Q: How can an antibody grip a surface that mixes greasy side chains, charges and exposed backbone, when burying a polar group costs it its water? The target is UPF0235 protein COU98_01365, from candidate phyla bacteria, and the binder is an Fv.

Target sequence: MRIFVTAKPDAKQEKIERIDENHFIVWVKEPPIKGKANQAIIKALADFFNLPKSAIQIISGFTSKQKTVEIKCFKMENK

Starting binder: VH: EVKLEESGGGLVQPGGSLKLSCAASGFPFIYSHLSWVRQTPDKRLELVAATEPMDGNIYYPDSVKGRFTISRDRAKNTLYLQMSSLKSEDTAMYYCTRAVNLLTMAFAYWGQGTLVTVSA VL: DIVMTQSQKFMSTSVGDRVTVTCKASQNINNRLAWYQQKPGQSPKGLIYSATSRHSGVPDRFIGSGSGTDFTLTISNVQSGDLAEYFCQQGLTAPLTFGAGTKLELK

Backbone model:
């Protein structure tokens, strides 16, 4: 499952806001330095979805405020 | 608070049709694994339809495939089960369910159920 | 299909006892095992997911254990409200399948 994330690093408080079905704004306290903000975004999304951090992967926008994030979902194995 | 509320059950003749509804609230509707699970008179539980988050893949077991259709109405936060070509074996309590999370197919939340009776 | 076997259909107990409900999978399901409680006239209720994890609001006297093919639900200090039917379910692969249930009855 893919979502779009608008990152707000260096925030006073951590927050997640859903603006529509597949777009989230994520505020994190960490600076946008050396992947610190990205790791905080992953943790915040994992907590929000009640998932391990390994289920959350940034797939594009690593250095951008606009990110595409992949979230692992259970897949029904049938054909 | 997660709420699931089924409706639309009733008495139908073999070969008939019925549409079940499940009104949902208290959770992100489109980001959930949602399912219909039935309990037959002998208390056996069977998954009869499931839909992935974001209107992804849909699953039906062979026992209902081609006869049942699951769908979501995102505007109304409502899950449906359209049933057709009903058989006496379809007599059951039908539950709307939501999985515990996106990775784990354990049915954490159940509605009160709606009874479907298929009888001549 | 993965067959989930609950070998005891009925189990008798007394308030304050410790009981163990068993569930066996026909093949390895890792930790993808859930337990449900159903009281008379009620819907099933999630108790345990991922073999050992309690859902919110489930008392800690409900203990899930096992992995692979052999799983148990242990209920310590049985209360009168625990007299119900208990079902296991595998969540590894479709079709997702349930055990036939174990009814816990008062002696």
């Amino acid at each position: 499952m893919r979502i779009f994330v608008t990152a707000k690093p260096d925030a006073k408080q951590e927050k997640i806001e859903r603006i529509d079905e597949n777009h989230f704004i994520v505020w994190v306290k960490e600076p946008p330095i050396k992947g610190k903000a990205n790791q905080a975004i992953i943790k915040a999304l994992a907590d929000f979805f009640n998932l391990p951090k390994s289920a959350i992967q940034i797939i594009s926008g690593f250095t951008s405020k606009q990110k595409t994030v992949e979230i692992k979902c259970f897949k029904m194995e049938n054909k | 608070e997660v709420k699931l509320e089924e409706s639309g059950g009733g008495l139908v003749q073999p070969g008939g049709s019925l549409k079940l509804s499940c009104a949902a609230s208290g959770f992100p509707f489109i980001y959930s694994h949602l399912s219909w699970v039935r309990q037959t008179p002998d208390k056996r539980l069977e998954l009869v339809a499931a839909t992935e988050p974001m209107d992804g893949n849909i699953y039906y077991p062979d026992s209902v495939k081609g006869r049942f259709t699951i769908s979501r109405d995102r505007a109304k936060n409502t899950l449906y089960l359209q049933m057709s070509s009903l058989k006496s074996e379809d007599t059951a309590m039908y539950y709307c369910t939501r999985a515990v999370n996106l990775l784990t197919m354990a049915f954490a939340y159940w509605g009160q159920g709606t009874l479907v009776t298929v009888s001549a | 299909d993965i067959v989930m076997t609950q070998s005891q259909k009925f189990m008798s107990t007394s308030v304050g006892d410790r009981v163990t409900v068993t569930c066996k999978a026909s093949q390895n399901i890792n930790n993808r095992l859930a337990w449900y409680q159903q009281k008379p006239g009620q819907s099933p209720k999630g108790l345990i997911y991922s073999a050992t994890s309690r859902h919110s609001g489930v008392p800690d006297r409900f203990i899930g254990s096992g992995s692979g093919t052999d799983f148990t639900l242990t209920i310590s200090n049985v209360q009168s409200g625990d007299l119900a039917e208990y079902f296991c379910q595998q969540g590894l692969t479709a079709p997702l399948t349930f055990g036939a249930g174990t009814k816990l009855e008062l002696k």

A: It has to balance nonpolar packing against the needs of those polar groups. Every structure and outcome here is a computed prediction, not a measurement. Binder residues are marked heavy or light, and numbering runs sequentially along each chain. The parent sequence means the best design so far.

Q: Would heavy Leu103Glu/light Leu96Tyr bind more weakly than the starting sequence, or more strongly?

A: More weakly, the prediction says. Heavy Leu103 lies against target Leu51, Pro52, Lys72 and Cys73, whereas glutamate only grazes target Phe74. Light Tyr96 keeps target Met76 and adds Phe74, but the pose shifts and heavy Asn101 loses its hydrogen bond to the target backbone. A charge probably suits that greasy patch poorly, though either mutation could be responsible.

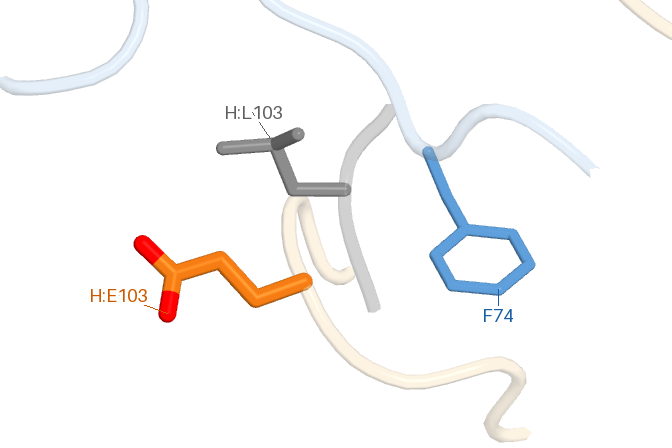
Heavy Leu103Glu near target Phe74, with the old binder laid onto the new pose, the old side chain gray, the new orange and the target blue. These views use one predicted model apiece and draw its polar contacts as dashes; the discussion ignores those that don't recur across predictions.

Q: Is heavy Tyr31Phe/heavy Tyr59Phe the better binder?

A: Yes, predicted better, and it becomes the parent sequence. Without its hydroxyl, heavy residue 31 gives up hydrogen bonds to the backbone of target Glu21 and Asn22 but stays against Met1, Arg18, Phe24 and Phe49. Heavy residue 59 still meets target Met76. A plain ring may be cheaper to bury, but this design cannot separate the mutations.

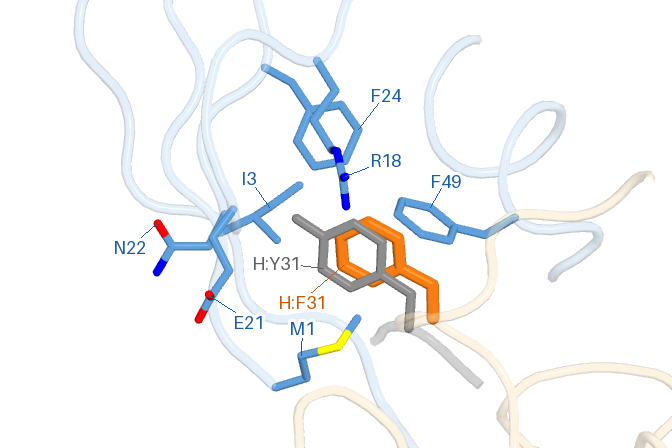
Heavy Tyr31Phe among target Met1, Arg18, Glu21, Asn22, Phe24 and Phe49.

Q: I'm deciding whether to order heavy Pro28Ile. Does it bind better or worse than the parent sequence?

A: Better; predicted binding improves, so it is carried forward. The proline has no lasting target contact, while isoleucine reaches target Arg18, Phe24 and Phe48. It probably extends the nonpolar contact around heavy Phe31.

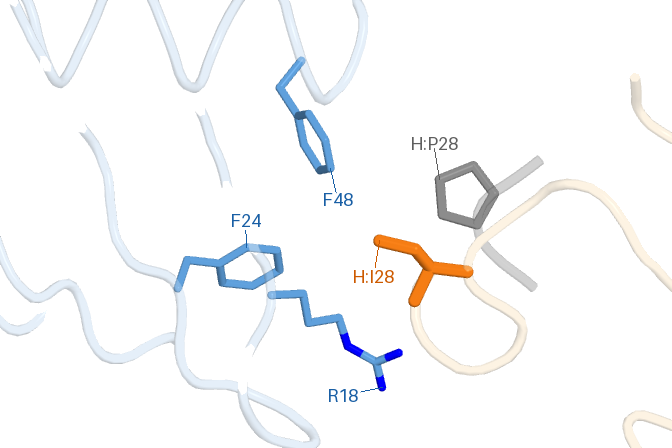
Heavy Pro28Ile with target Arg18, Phe24 and Phe48.

Q: How does heavy Phe31Tyr/heavy Leu102Pro change binding?

A: It erodes predicted binding. Heavy Tyr31 regains a hydrogen bond to the backbone of target Glu21. Heavy Pro102 keeps the backbone bond to target Phe74 but trades Cys73 for Met1. Burying the hydroxyl or constraining the loop with proline could each carry a cost.

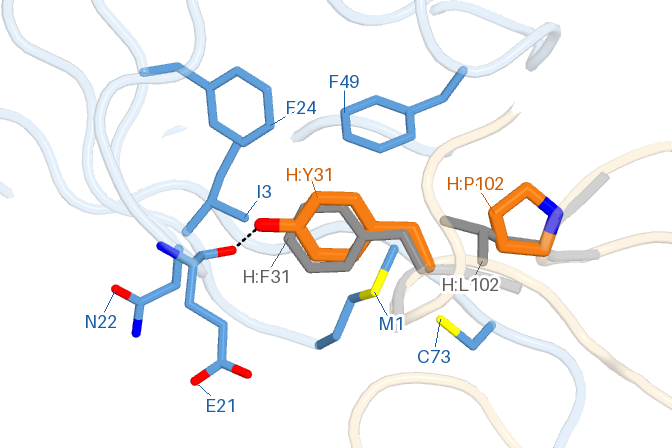
Heavy Phe31Tyr/heavy Leu102Pro with target Met1, Glu21, Phe24, Phe49 and Cys73.

Q: How would you characterise the impact of heavy Glu52Asp/heavy Phe59Lys on the bound state?

A: The modelled bound state is greatly destabilised. Heavy Glu52 forms a salt bridge with target Lys75 and a hydrogen bond to the Met76 backbone; aspartate, presumably too short, holds neither. Heavy Lys59 still meets target Met76 and adds Glu77, but replaces a ring with a charge and may share the blame.

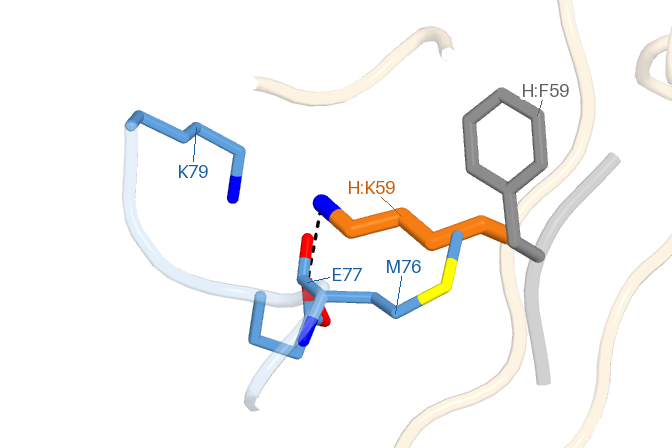
Heavy Phe59Lys with target Met76, Glu77 and Lys79.

Q: Would light Tyr49Phe bind more weakly or more strongly?

A: Probably neither; the predictions are roughly equal, so the parent sequence stays. This framework tyrosine only brushes target Asn50, and phenylalanine makes no steady contact. The hydroxyl seems to contribute little.

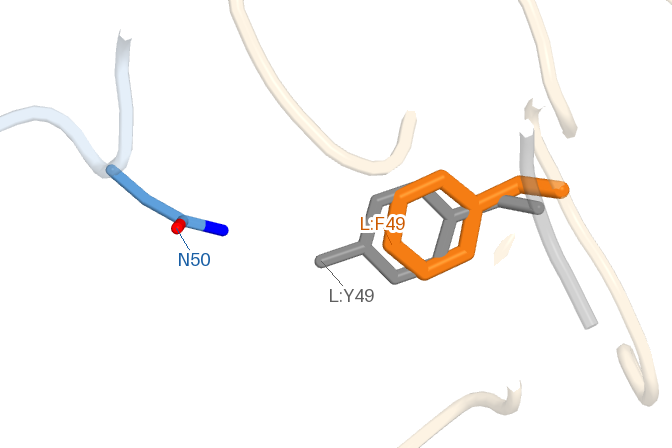
Light Tyr49Phe near target Asn50.

Q: Is heavy Leu102Arg/heavy Leu103Gln predicted to be the better binder?

A: No, predicted far worse. In the parent sequence, these CDR-H3 leucines together cover target Leu51, Pro52, Lys72 and Cys73. The new design cannot be placed reliably on the target, so its contacts are unknown. Charged and polar replacements plausibly remove a hydrophobic anchor.

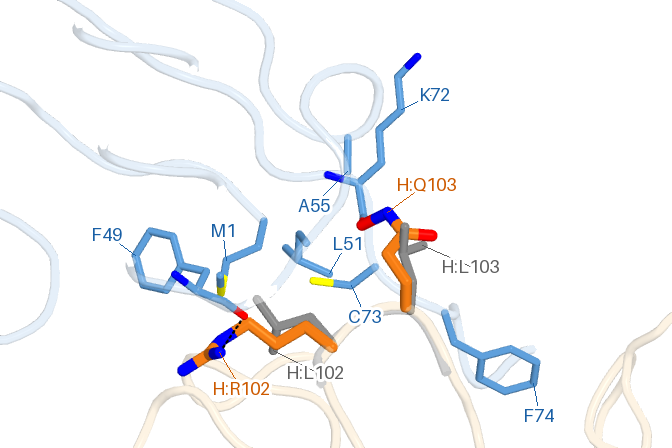
Heavy Leu102Arg/heavy Leu103Gln with target Phe49, Leu51, Lys72, Cys73 and Phe74.

Q: If I order heavy Phe59Tyr, should I expect better or worse binding?

A: Neither; expect about the same, and phenylalanine stays. Both rings rest on target Met76, and tyrosine also reaches Asn78. This indifference suggests that heavy Tyr31Phe supplies the gain in the earlier paired design.

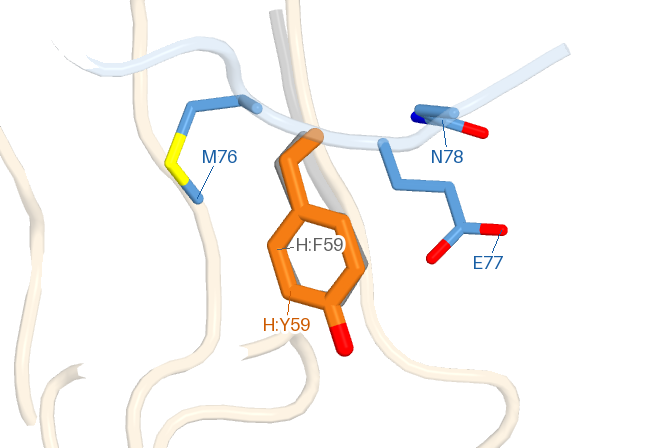
Heavy Phe59Tyr with target Met76, Glu77 and Asn78.

Q: Briefly, what does heavy Leu102Phe do to binding?

A: It sharply erodes predicted binding. The ring keeps target Leu51, Cys73 and the backbone bond to Phe74, and adds Met1, Phe49 and Ile71. Those contacts do not explain the drop. Crowding is possible, since touching more of the target need not mean fitting it better.

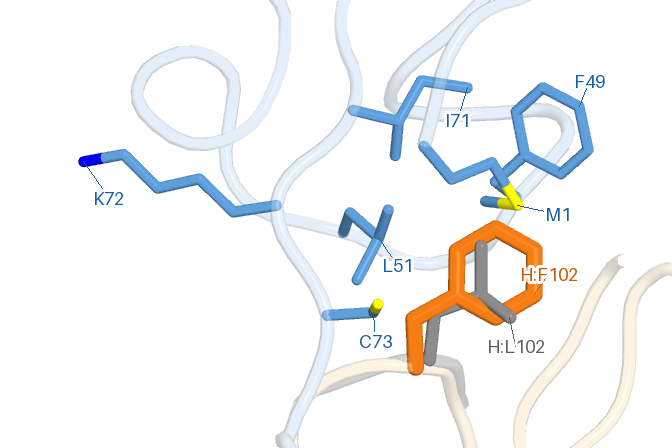
Heavy Leu102Phe among target Met1, Phe49, Leu51, Ile71 and Cys73.

Q: What is the impact of heavy Ile30Asp/light Ala94Ile on the bound state?

A: The modelled bound state is stabilised, and both mutations join the parent sequence. Heavy residue 30 exchanges packing against target Glu21 for a salt bridge with Arg18. Light Ala94 hardly reaches target Met76 and Glu77, whereas isoleucine settles against Phe74 and Met76. Either gain might outweigh the loss of the salt bridge between heavy Glu52 and target Lys75.

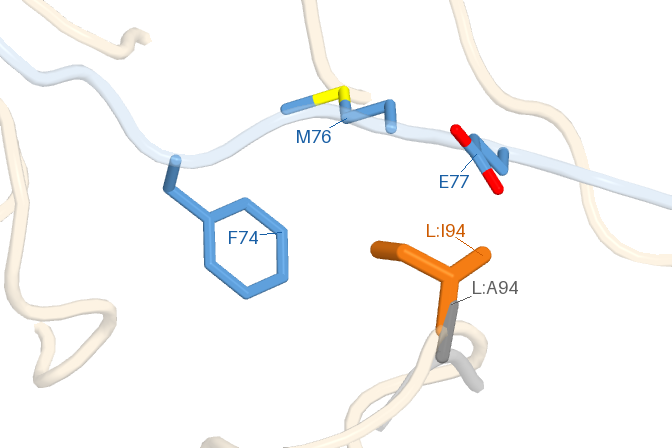
Light Ala94Ile with target Phe74, Met76 and Glu77.

Q: Would light Leu92Ile bind more weakly than this parent sequence, or more strongly?

A: Probably neither; it is computed as roughly equal and is not kept. Both isomers only skim target Phe74. Light Ile94 loses its own contact with that ring, at no evident cost.

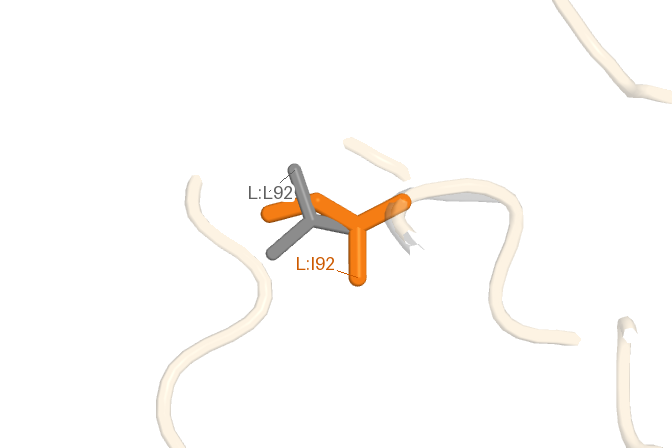
Light Leu92Ile, with no target residue close enough to draw.

Q: Is heavy Leu102Ser/light Leu92His the better binder?

A: No, predicted worse. Heavy Ser102 keeps the backbone bond to target Phe74 and adds a hydrogen bond to the Lys72 backbone, but gives up leucine's packing against Met1, Leu51 and Cys73. Light residue 92 remains peripheral, so the lost packing is the likelier cause, though it is not isolated.

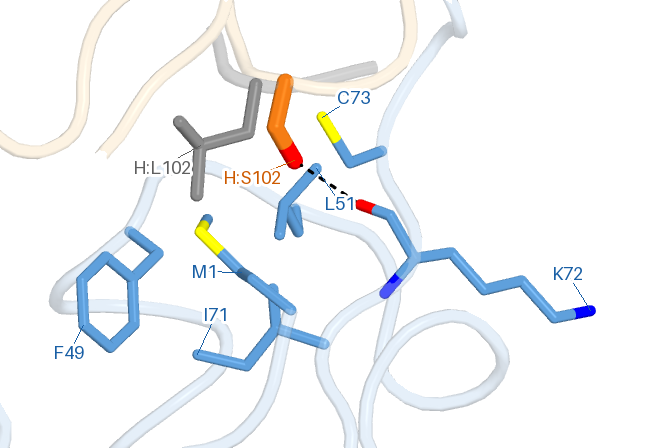
Heavy Leu102Ser with target Met1, Leu51, Lys72 and Cys73.

Q: I'm considering ordering heavy Phe31Gly/heavy Phe59Val. Better or worse?

A: Much worse; predicted binding drops steeply. Heavy Phe31 nestles among target Met1, Ile3, Arg18, Phe24 and Phe49, while glycine retains only a glancing contact with Phe49. Heavy Val59 meets target Met76 more fully than the ring it replaces, so the vacated pocket is the more plausible cause.

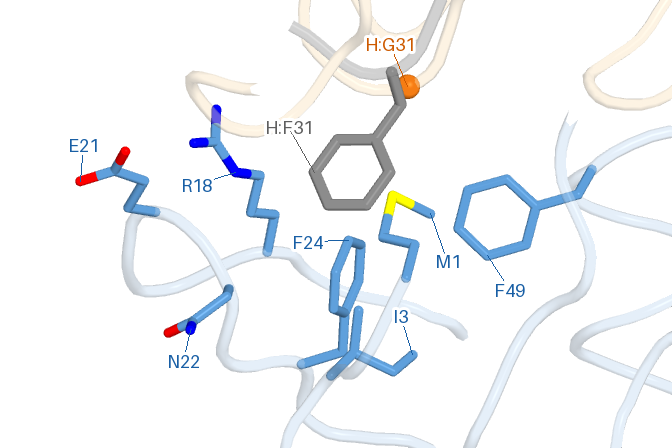
Heavy Phe31Gly with target Met1, Ile3, Arg18, Phe24 and Phe49.

Q: In short, how does heavy Phe31Tyr/heavy Met54Glu change binding?

A: It weakens predicted binding. Heavy Tyr31 again bonds to the backbone of target Glu21, while heavy residue 54 moves from target Glu21 to Met1. Heavy Arg74 loses its salt bridge with target Glu21, which now lies near the like charge of heavy Asp30. Poorer charge pairing may contribute, as may the hydroxyl.

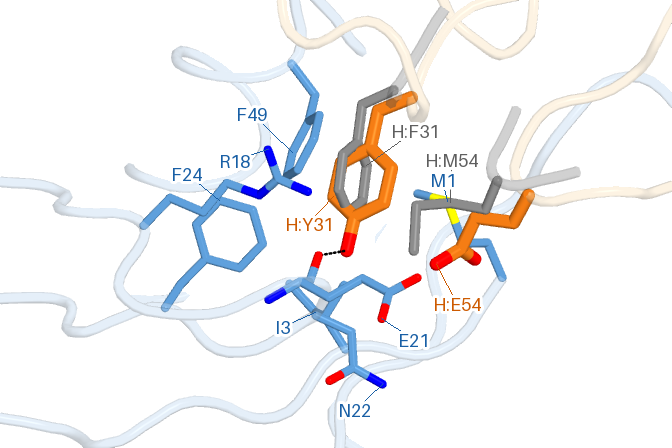
Heavy Phe31Tyr/heavy Met54Glu with target Met1, Arg18, Glu21, Phe24 and Phe49.

Q: How does heavy Asn57Asp/heavy Val100Thr affect the bound state?

A: Its predicted stability is essentially unaltered, and the parent sequence stays. Heavy residue 57 loses its hydrogen bond to the backbone of target Met76, while heavy residue 100 just skirts target Asn50 either way. Heavy Glu52 regains its salt bridge with target Lys75, perhaps compensating.

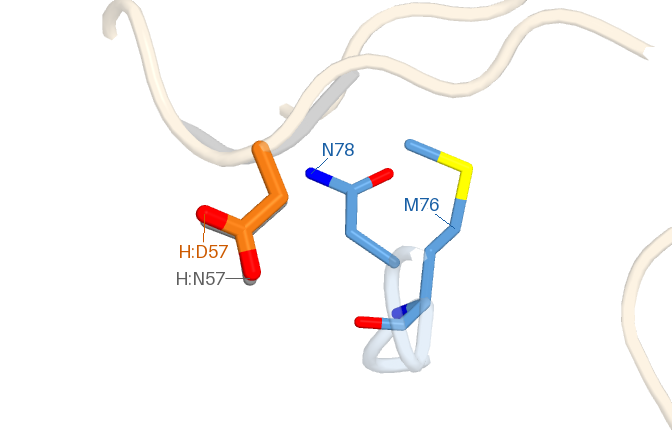
Heavy Asn57Asp near target Met76 and Asn78.

Q: Which design is best overall?

A: The one carrying heavy Pro28Ile/Ile30Asp/Tyr31Phe/Tyr59Phe and light Ala94Ile. It is predicted to bind far better than the start, with a confidently modelled interface.

Its sequence: VH: EVKLEESGGGLVQPGGSLKLSCAASGFIFDFSHLSWVRQTPDKRLELVAATEPMDGNIFYPDSVKGRFTISRDRAKNTLYLQMSSLKSEDTAMYYCTRAVNLLTMAFAYWGQGTLVTVSA VL: DIVMTQSQKFMSTSVGDRVTVTCKASQNINNRLAWYQQKPGQSPKGLIYSATSRHSGVPDRFIGSGSGTDFTLTISNVQSGDLAEYFCQQGLTIPLTFGAGTKLELK

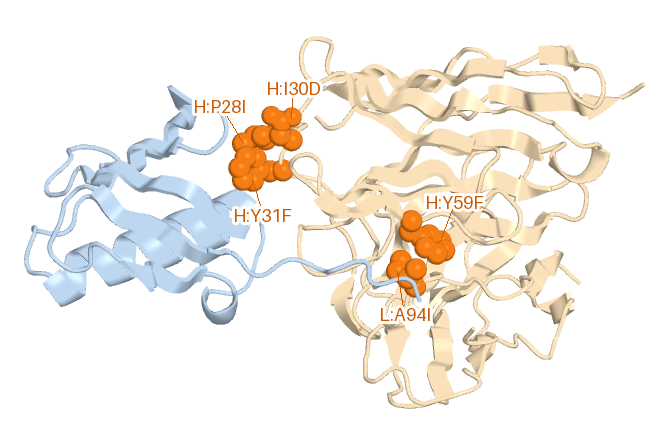
The whole final complex, with the target pale blue, the binder pale orange and side chains that differ from the start as orange spheres.

Q: What does this target want from a binder?

A: The predictions favor well-fitted hydrophobic side chains with polar partners around them. In CDR-H1, that means phenylalanine at heavy 31 against target Met1, Ile3, Phe24 and Phe49, with isoleucine at heavy 28 reaching target Phe48. In CDR-H3, it means leucines at heavy 102 and 103 over target Leu51, Lys72 and Cys73, with heavy 102 bonded backbone to backbone with target Phe74.

They also favor heavy Asp30 beside target Arg18 together with light Ile94 against target Phe74 and Met76, although these are judged only as a pair. Heavy 52 appears to need glutamate's reach. Conservative swaps at heavy 57, 59 and 100 and light 49 and 92 make little predicted difference.

The clearest thing to avoid is phenylalanine at heavy 102. Paired mutations also argue against proline there, polar or charged replacements for either CDR-H3 leucine, glycine or tyrosine at heavy 31, and an added acid at heavy 54. In these predictions, an extra hydrogen bond or a larger contact does not by itself make a better binder.